# Substitutions in a minibinder against a MarR-family regulator

Target, a DNA-binding MarR-family transcriptional regulator from Aurantimonadaceae: MTDDASVRRSESRENDEADLALCDVARLFKAVLRRAIARDRDVAARHDLALTDIGCLGFLESCHEPVSGKMVAEHVALSTGATTALLDRLERAGLIERQPNPADRRAIVIVLNEAKARPILEEQRVLKQGLAAAVGSLSQDERDGVLKFLQRLLDEVPE

Starting binder, 69 residues: NDDDEEILKAAEDELYQGFNKTKNLYAEIEENEDENGGGGDEFFLFLVIQFLFYLAKFIKKIKKIKKKK

Computed backbone of the complex, before any changes:
Amino acid sequence: MTDDASVRRSESRENDEADLALCDVARLFKAVLRRAIARDRDVAARHDLALTDIGCLGFLESCHEPVSGKMVAEHVALSTGATTALLDRLERAGLIERQPNPADRRAIVIVLNEAKARPILEEQRVLKQGLAAAVGSLSQDERDGVLKFLQRLLDEVPE
Amino acid sequence: NDDDEEILKAAEDELYQGFNKTKNLYAEIEENEDENGGGGDEFFLFLVIQFLFYLAKFIKKIKKIKKKK
């Protein structure tokens, strides 16, 4: 009884400390996302675009394979109808083009007009560079710690 | 060398894709939240963990590049 109470209190304190650390990670990540969203809203307003337009253009720049309308819908978390409206809007603005897929001419791919979109894409590159720089500022041990945490998480999930 | 630079740029693009997708999903969830910190916390933790896997993938690629010498 007494030994069990002492052990339970020690394990409870360790669990409390781990819970607080996870809460801090979640809180900081939420703040990062809110700041990025606020930045994107400002970019969208200055270029007379919607927030989701900025997300789509960022996806198109960073994707290294042919992009379909379905891929856009999944990436920006929109319905098929809302995605069609988004793509129509971007095409009218000259920021994208719909082209036949060279590998399957019945399929349509979405192609970025890089020259026209460049002012918007350069604003997005600041965020991409910031993400890479943040990781680069960590020590080797700190980066290994992230990998270790995720490996332990995988070990706790059966199969 | 040119191969390492291209691999790094591709890795940076993949990290950004993960962040951008997470951001878009969070924006959708935030618009539908009626109460702060309520039913959305479980989905937000899922988003955090999902992004951490993108981050791990990036870290592994950087580590692989630094091992080449």
């Amino acid at each position: 009884m007494t030994d069990d109470a002492s052990v339970r209190r020690s394990e409870s304190r360790e669990n409390d400390e781990a819970d607080l650390a996870l809460c801090d990670v979640a809180r900081l990540f939420k703040a990062v996302l809110r700041r990025a969203i606020a930045r994107d809203r400002d970019v969208a307003a200055r270029h007379d675009l919607a927030l989701t337009d900025i997300g789509c253009l960022g996806f198109l720049e960073s994707c290294h394979e042919p992009v379909s309308g379905k891929m856009v819908a999944e990436h920006v978390a929109l319905s098929t109808g809302a995605t069609t409206a988004l793509l129509d809007r971007l095409e009218r603005a000259g920021l994208i083009e719909r082209q036949p897929n060279p590998a399957d001419r019945r399929a349509i791919v979405i192609v970025l007009n890089e020259a026209k979109a460049r002012p918007i894409l350069e604003e997005q590159r600041v965020l991409k560079q910031g993400l890479a720089a943040a990781v680069g500022s960590l020590s080797q041990d700190e980066r290994d710690g992230v990998l270790k945490f995720l490996q332990r998480l995988l070990d706790e999930v059966p199969e | 060398n040119d191969d390492d630079e291209e691999i790094l740029k591709a890795a940076e693009d993949e990290l950004y894709q993960g962040f951008n997708k997470t951001k878009n999903l969070y924006a959708e969830i935030e618009e539908n939240e009626d109460e702060n910190g309520g039913g959305g916390d479980e989905f937000f933790l899922f988003l955090v963990i999902q992004f951490l896997f993108y981050l791990a993938k990036f870290i592994k690629k950087i580590k692989k590049i630094k091992k080449k010498k």

The binder's first helix lies against target F29–D40, S62–H64, H75–A77 and Q124–A132. Its second helix shares target F29 and extends to the largely nonpolar surface from V135 to L154. All structures and binding outcomes here are computed predictions rather than measurements.

Substitutions always refer to the binder, and the starting design is the initial lead.

## L15I, A27E, L45K and I49Q

L15, A27 and I49 rest on target L131, I37 and L153, respectively, while L45 grazes target A26. With these substitutions, the binder is predicted to hold the target far less firmly. No reliable pose emerges, perhaps because charged and polar groups now face nonpolar surfaces.

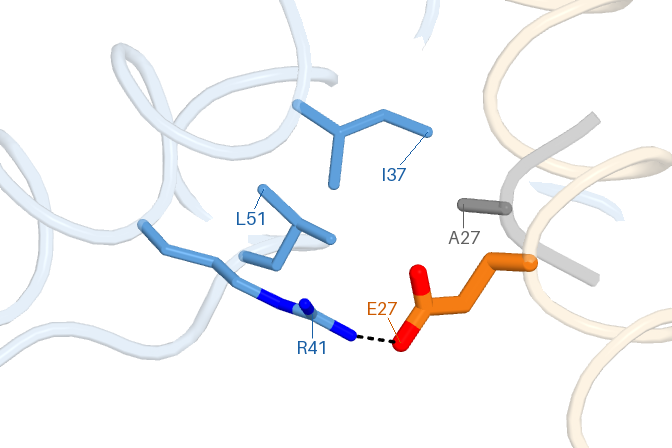
A27E near target I37, R41 and L51, with the old side chain gray, the new one orange and target residues blue. In every panel, a dashed line is a polar contact in that particular model; some don't hold up in repeat predictions, and the text doesn't count them.

## E12W, D13S, E31Q and F53Y

E12 meets target A132, and F53 target L150 and L154; E31 has no stable partner. D13 touches target S62, hydrogen-bonds to H64 and pairs with K128. The computed effect on binding is strongly negative, and the binder's placement becomes uncertain. Serine cannot keep the salt bridge, which may contribute.

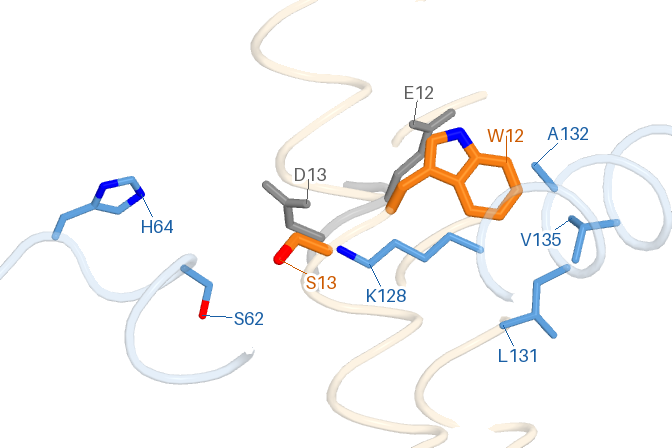
D13S and E12W near target S62, H64, K128 and A132.

## A10L, E12D, Q17E and E28A

A10 and E28 brush target H64 and A77, E12 meets target A132, and Q17 hydrogen-bonds to the backbone of target S62. With these changes, the complex is expected to be less stable. D12 loses target A132, E17 touches target S62 and C63 without the hydrogen bond, and Y16 loses its bond to target Q124. Glutamate's inability to donate a hydrogen bond may matter.

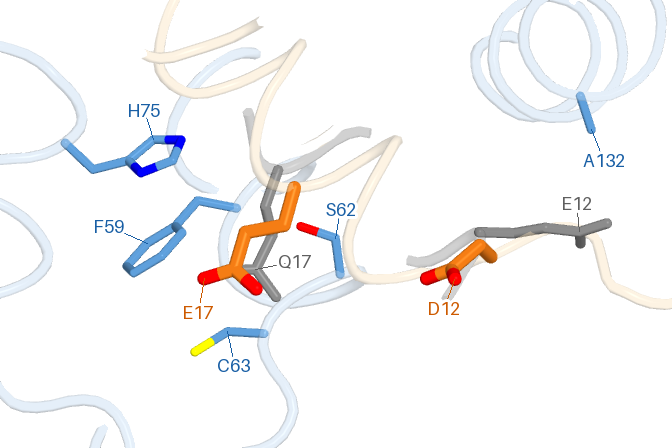
Q17E and E12D near target S62, C63 and A132.

## L15Y, F19M and F53V

L15 contacts target L131, and F53 target L150 and L154. F19 sits among target F29, V32, L33, A36, L127 and L131. This candidate is predicted to underperform the current lead by a wide margin, with no dependable binding mode. Removing both phenyl rings plausibly leaves hydrophobic surfaces poorly filled.

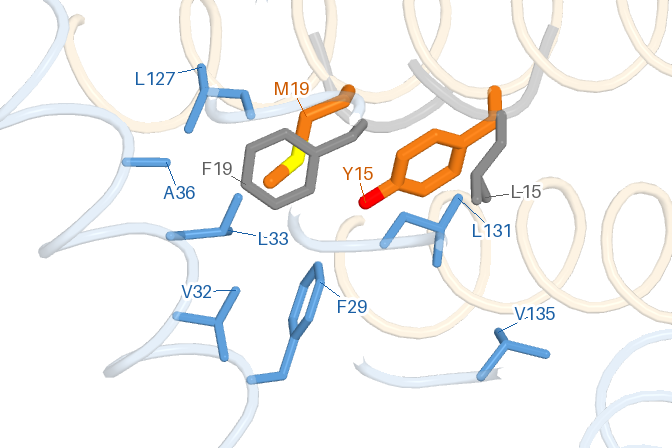
F19M and L15Y near target F29, L33, L127 and L131.

## Y16W, Q17H, F19Y and L55F

Y16 lies against target G58, L127 and K128 and hydrogen-bonds to Q124. Q17 bonds to target S62, F19 occupies its nonpolar pocket, and L55 skims target V135 and V146. The modelled grip on the target is much weaker. W16 and H17 lack the former hydrogen bonds, while Y19 bonds to target D40 and leaves F29, V32, L33 and L131. Its hydroxyl may draw the ring out of the pocket.

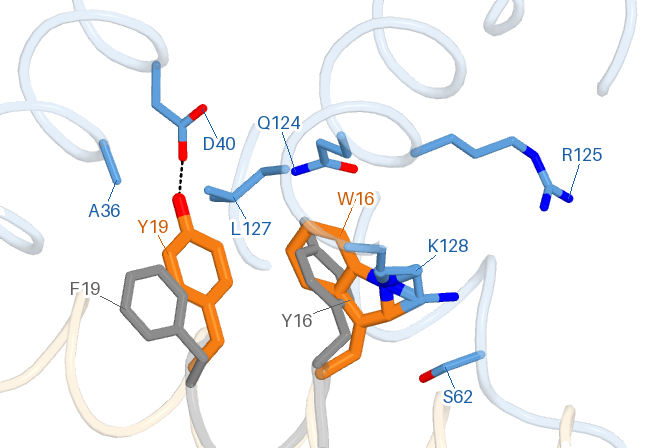
F19Y and Y16W near target A36, D40, Q124 and L127.

## Q17S, Y26I and K66H

Q17 bonds to target S62, and K66 lies near the like-charged target R143. Y26 covers target K30, L33 and I37 and hydrogen-bonds to R34. Against the current lead, the computed outcome is sharply negative for binding. No trustworthy pose results; isoleucine may be too compact to replace the ring.

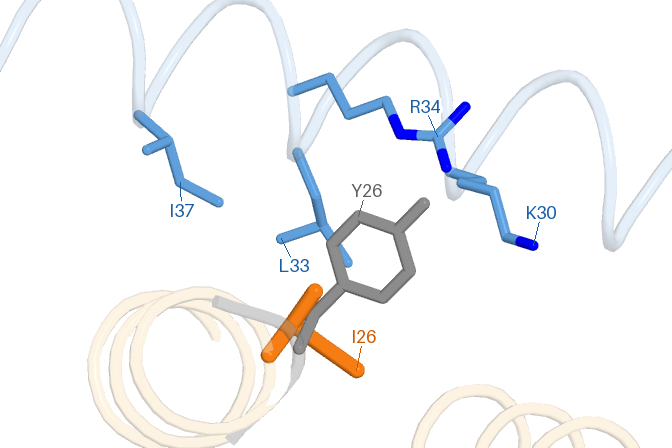
Y26I near target K30, L33, R34 and I37.

## F58Y, I62L and K63E

F58 contacts target A132 and V135, I62 grazes target V135, and K63 forms a salt bridge with target D144. If the binder acquires these substitutions, the complex is predicted to be about as stable as before, so the lead stands. Y58 retains target V135, while E63 faces target D144 with a like charge. That salt bridge therefore seems to contribute little.

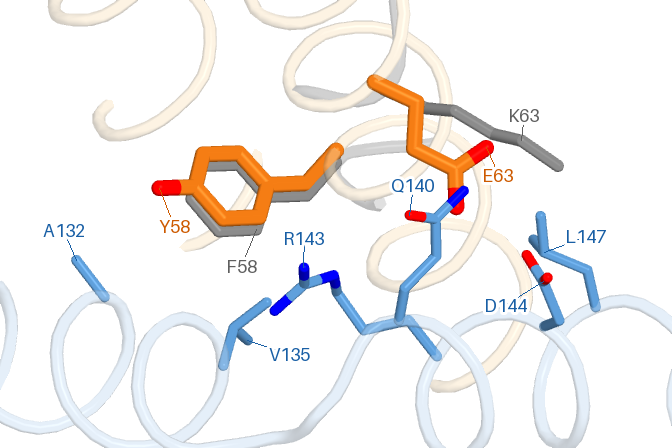
K63E and F58Y near target V135, R143 and D144.

## Y16N, Q17Y, N24R and L52F

Y16 spans target G58, Q124, L127 and K128. Q17 and N24 hydrogen-bond to the backbones of target S62 and H75, and L52 contacts target F149 and L150. The binder bearing these changes is predicted to underperform the current lead. N16 bonds to the backbone of target K128 but leaves L127, and Y17 and R24 lack the earlier backbone bonds. Added helix 2 contacts with target L150 apparently do not compensate.

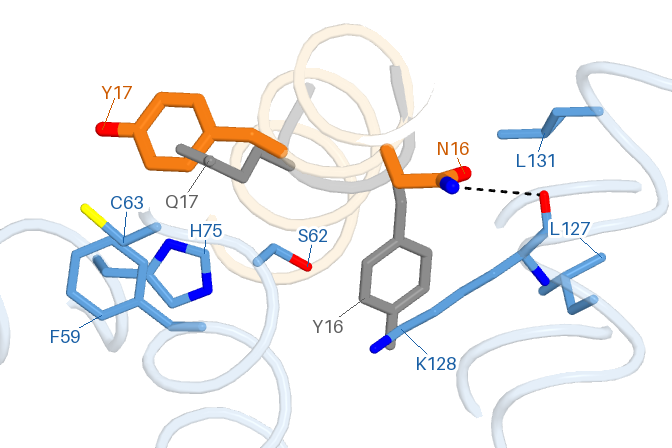
Y16N and Q17Y near target F59, S62, L127 and K128.

## A10N, K21H and Y26Q

A10 brushes target H64, K21 rests on target H75, and Y26 spans target K30, L33, R34 and I37. With these substitutions, the binder is expected to hold less firmly. N10 and H21 gain hydrogen bonds to target H64 and H75, but Q26 reaches only target L33 and I37, and F44 loses target L33. The lost packing probably outweighs the new bonds.

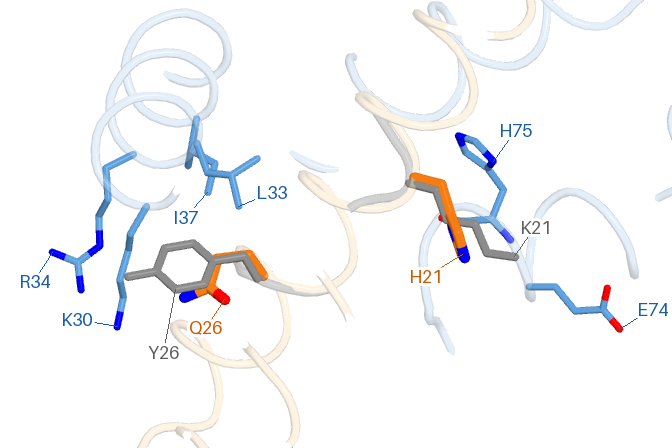
Y26Q and K21H near target L33, I37 and H75.

## Y16F, Y26F and V48L

Besides packing, Y16 and Y26 hydrogen-bond to target Q124 and R34; V48 touches target F29. The computed outcome is positive for binding, and this candidate becomes the current lead with all three substitutions.

F16 lies against target Q124, L127 and K128, and F26 against target K30, L33 and R34. L48 extends to target V25 and A26, and D41 gains a salt bridge with target K30. Fuller nonpolar packing may outweigh the hydrogen bonds lost, including those of N20, although no substitution is isolated.

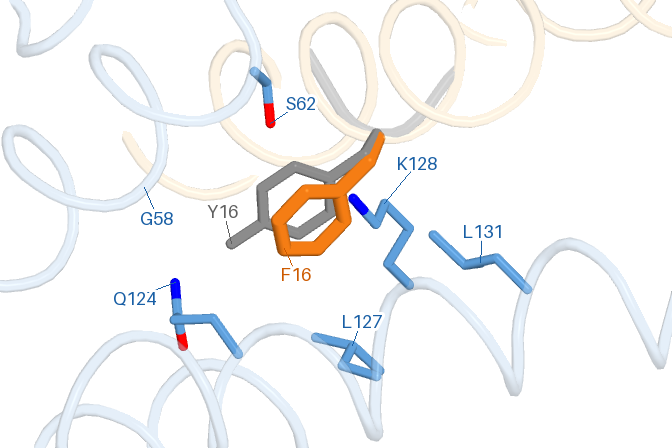
Y16F near target Q124, L127 and K128.

## E12L, Q17I, L25R and A27Y

In the current lead, E12 touches target A132, Q17 target F59 and S62, and A27 target I37; L25 has no persistent partner. Given these substitutions, the complex is predicted to be more stable, and all four are carried forward.

L12 adds target K128, I17 adds target C63, and Y27 adds target L51. R25 hydrogen-bonds to the backbone of target E74. Broader hydrophobic coverage and this new bond plausibly share the credit.

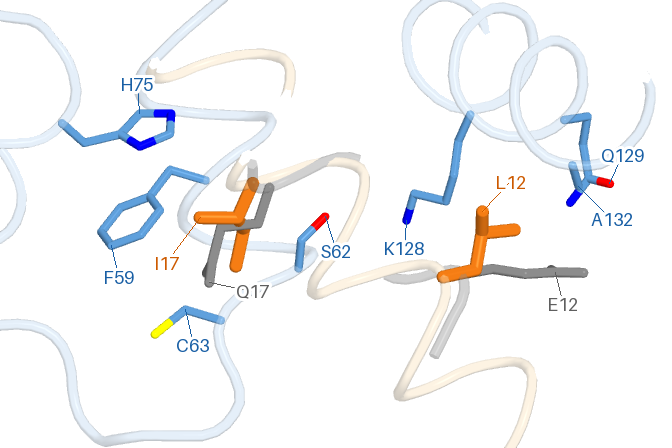
Q17I and E12L near target F59, C63, K128 and A132.

## F16Y, K21F and E28R

F16 contacts target Q124, L127 and K128, K21 meets target H75, and E28 skims target A77. This candidate is predicted to fall far short of the current lead. Y16 regains its bond to target Q124 and R28 bonds to the backbone of target A77, while F53 loses target L150. These contacts do not explain so large a drop.

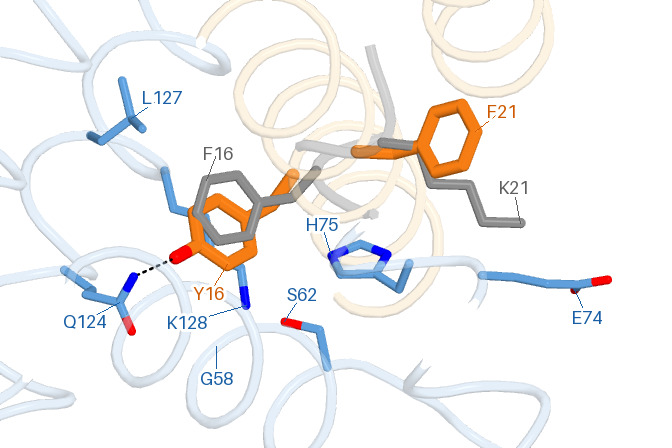
F16Y and K21F near target H75, Q124 and K128.

## D13Q, L15W, T22H and L55E

D13 engages target S62, H64 and K128, L15 target L131, and T22 target F29; L55 grazes target V135 and V146. With these changes, predicted binding is far weaker and the pose is unresolved. Possible causes include the lost salt bridge, crowding by the larger rings, and a charge beside the target's valines.

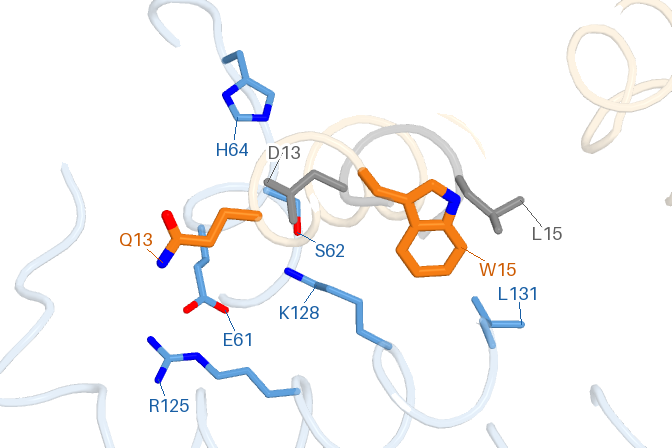
L15W and D13Q, overlaid on the earlier design's pose, near target H64, K128 and L131.

## L15I, F19Y, R25L and F44W

L15 and F19 share target L131, with F19 also contacting V32, L33 and A36. R25 bonds to target E74, and F44 sits among target A26, F29, K30 and L33. The computed effect on binding is strongly unfavorable, with no credible docking. The hydroxyl at 19 is again a suspect, as is the added bulk at 44.

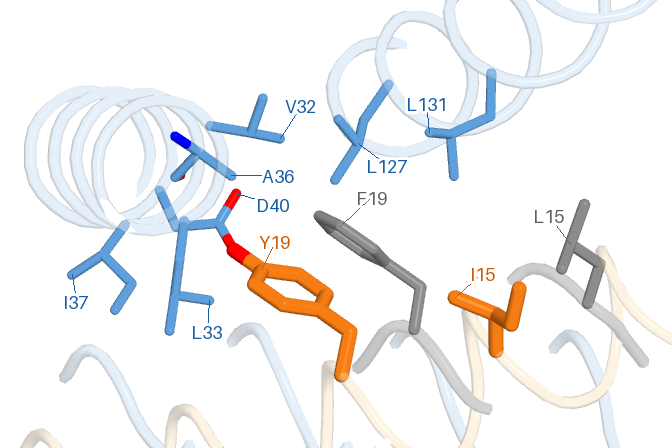
F19Y and L15I near target V32, L33, A36 and L131.

## D13I, L48A, I49L and K60E

D13 bonds to target H64 and K128. L48 contacts target V25 and F29, I49 target L153, and K60 target L147. With these substitutions, the complex is expected to be much less stable. I13 retains only target S62 and A48 only target F29, while L49 and E60 keep their partners. The losses at 13 and 48 are the likelier causes.

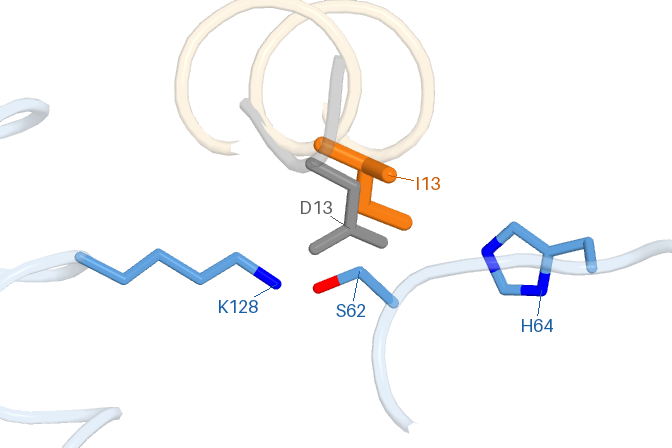
D13I near target S62, H64 and K128.

## D13Q, I17Q, F26A and I62W

D13 bonds to target H64 and K128, and I17 contacts target F59, S62 and C63. F26 spans target K30, L33, R34 and I37, and I62 brushes target V135. The binder bearing these changes is predicted to trail the current lead badly. Q13 hydrogen-bonds to target K128 but loses H64, Q17 keeps only target S62, and A26 scarcely reaches the target. Several anchors seem to weaken together.

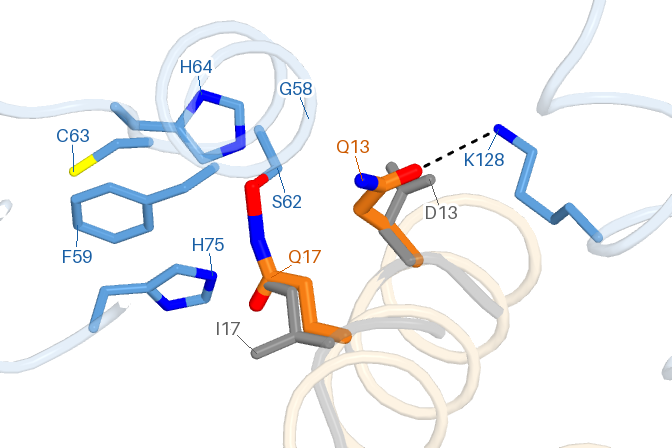
D13Q and I17Q near target F59, S62, H64 and K128.

## A10I, L15F and F58Y

A10 skims target H64, L15 contacts target L131, and F58 target V135. With these substitutions, the binder is predicted to hold about as firmly, and the lead is unchanged. I10 settles against target H64, F15 trades target L131 for V135, and Y58 keeps target V135. Exchanging one nonpolar contact for another may be roughly neutral.

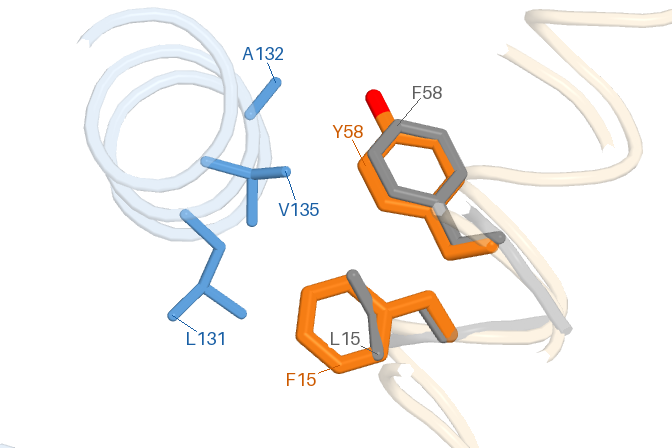
L15F and F58Y near target L131, A132 and V135.

## A10I, F16Y and E28R

A10 and E28 graze target H64 and A77, while F16 lies against target Q124, L127 and K128. The computed outcome is strongly negative for binding. Y16 loses target Q124, and packing recedes at F26, F44 and I49. Both candidates combining F16Y with E28R fare poorly, so the responsibility cannot be assigned to either substitution alone.

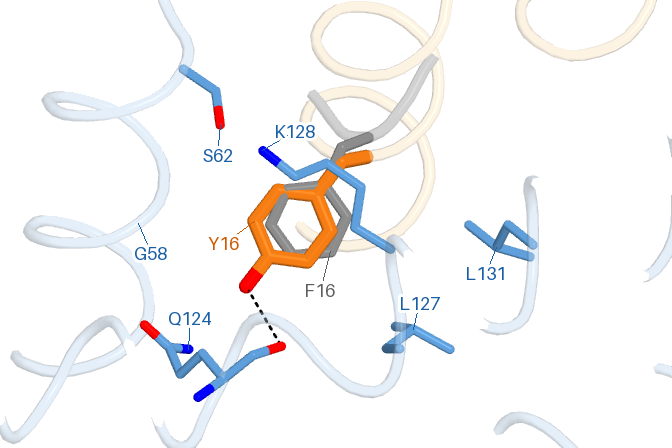
F16Y near target Q124, L127 and K128.

## What the predictions favor

The best design carries E12L, Y16F, Q17I, L25R, Y26F, A27Y and V48L. It is predicted to bind better than the starting design, with a confidently modelled interface.

Final binder: NDDDEEILKAALDELFIGFNKTKNRFYEIEENEDENGGGGDEFFLFLLIQFLFYLAKFIKKIKKIKKKK

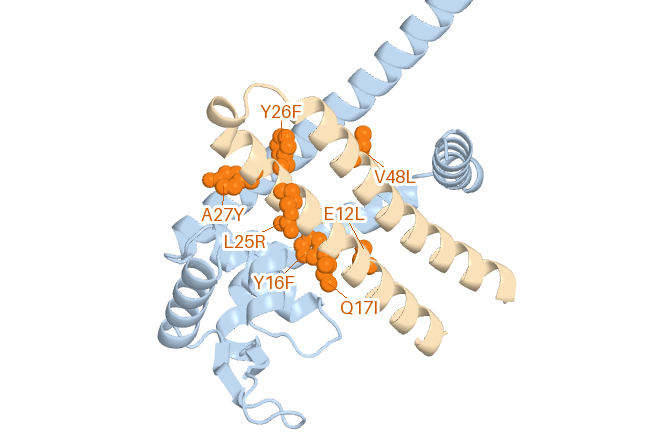
The final complex, with the target pale blue, the binder pale orange and side chains that differ from the start as orange spheres.

The predictions favor a broad hydrophobic face, although every substitution was assessed alongside others. Phenylalanines at binder positions 19, 26 and 44, with leucine at 48, cover the target helix from V25 to I37. Binder L12, L15 and F16 serve target Q124–A132, I17 suits target F59–C63, and Y27 reaches target L51. Binder I49, L52, F53 and I59 supply nonpolar cover for target V146–L154.

Among polar residues, the predictions most clearly favor binder D13, which engages target H64 and K128; every candidate replacing it fares far worse. Binder K23, E30 and D41 complement target D40, R34 and K30, and N24 and R25 bond to the target backbone, though their separate contributions are unknown. Binder position 58 accepts tyrosine, and the salt bridge at 63 appears dispensable.

The predictions argue against non-aromatic residues at binder positions 16 and 26, tyrosine or methionine at 19, a small side chain at 48, and new charges facing nonpolar patches. Extra hydrogen bonds do not appear to repay lost packing on this target.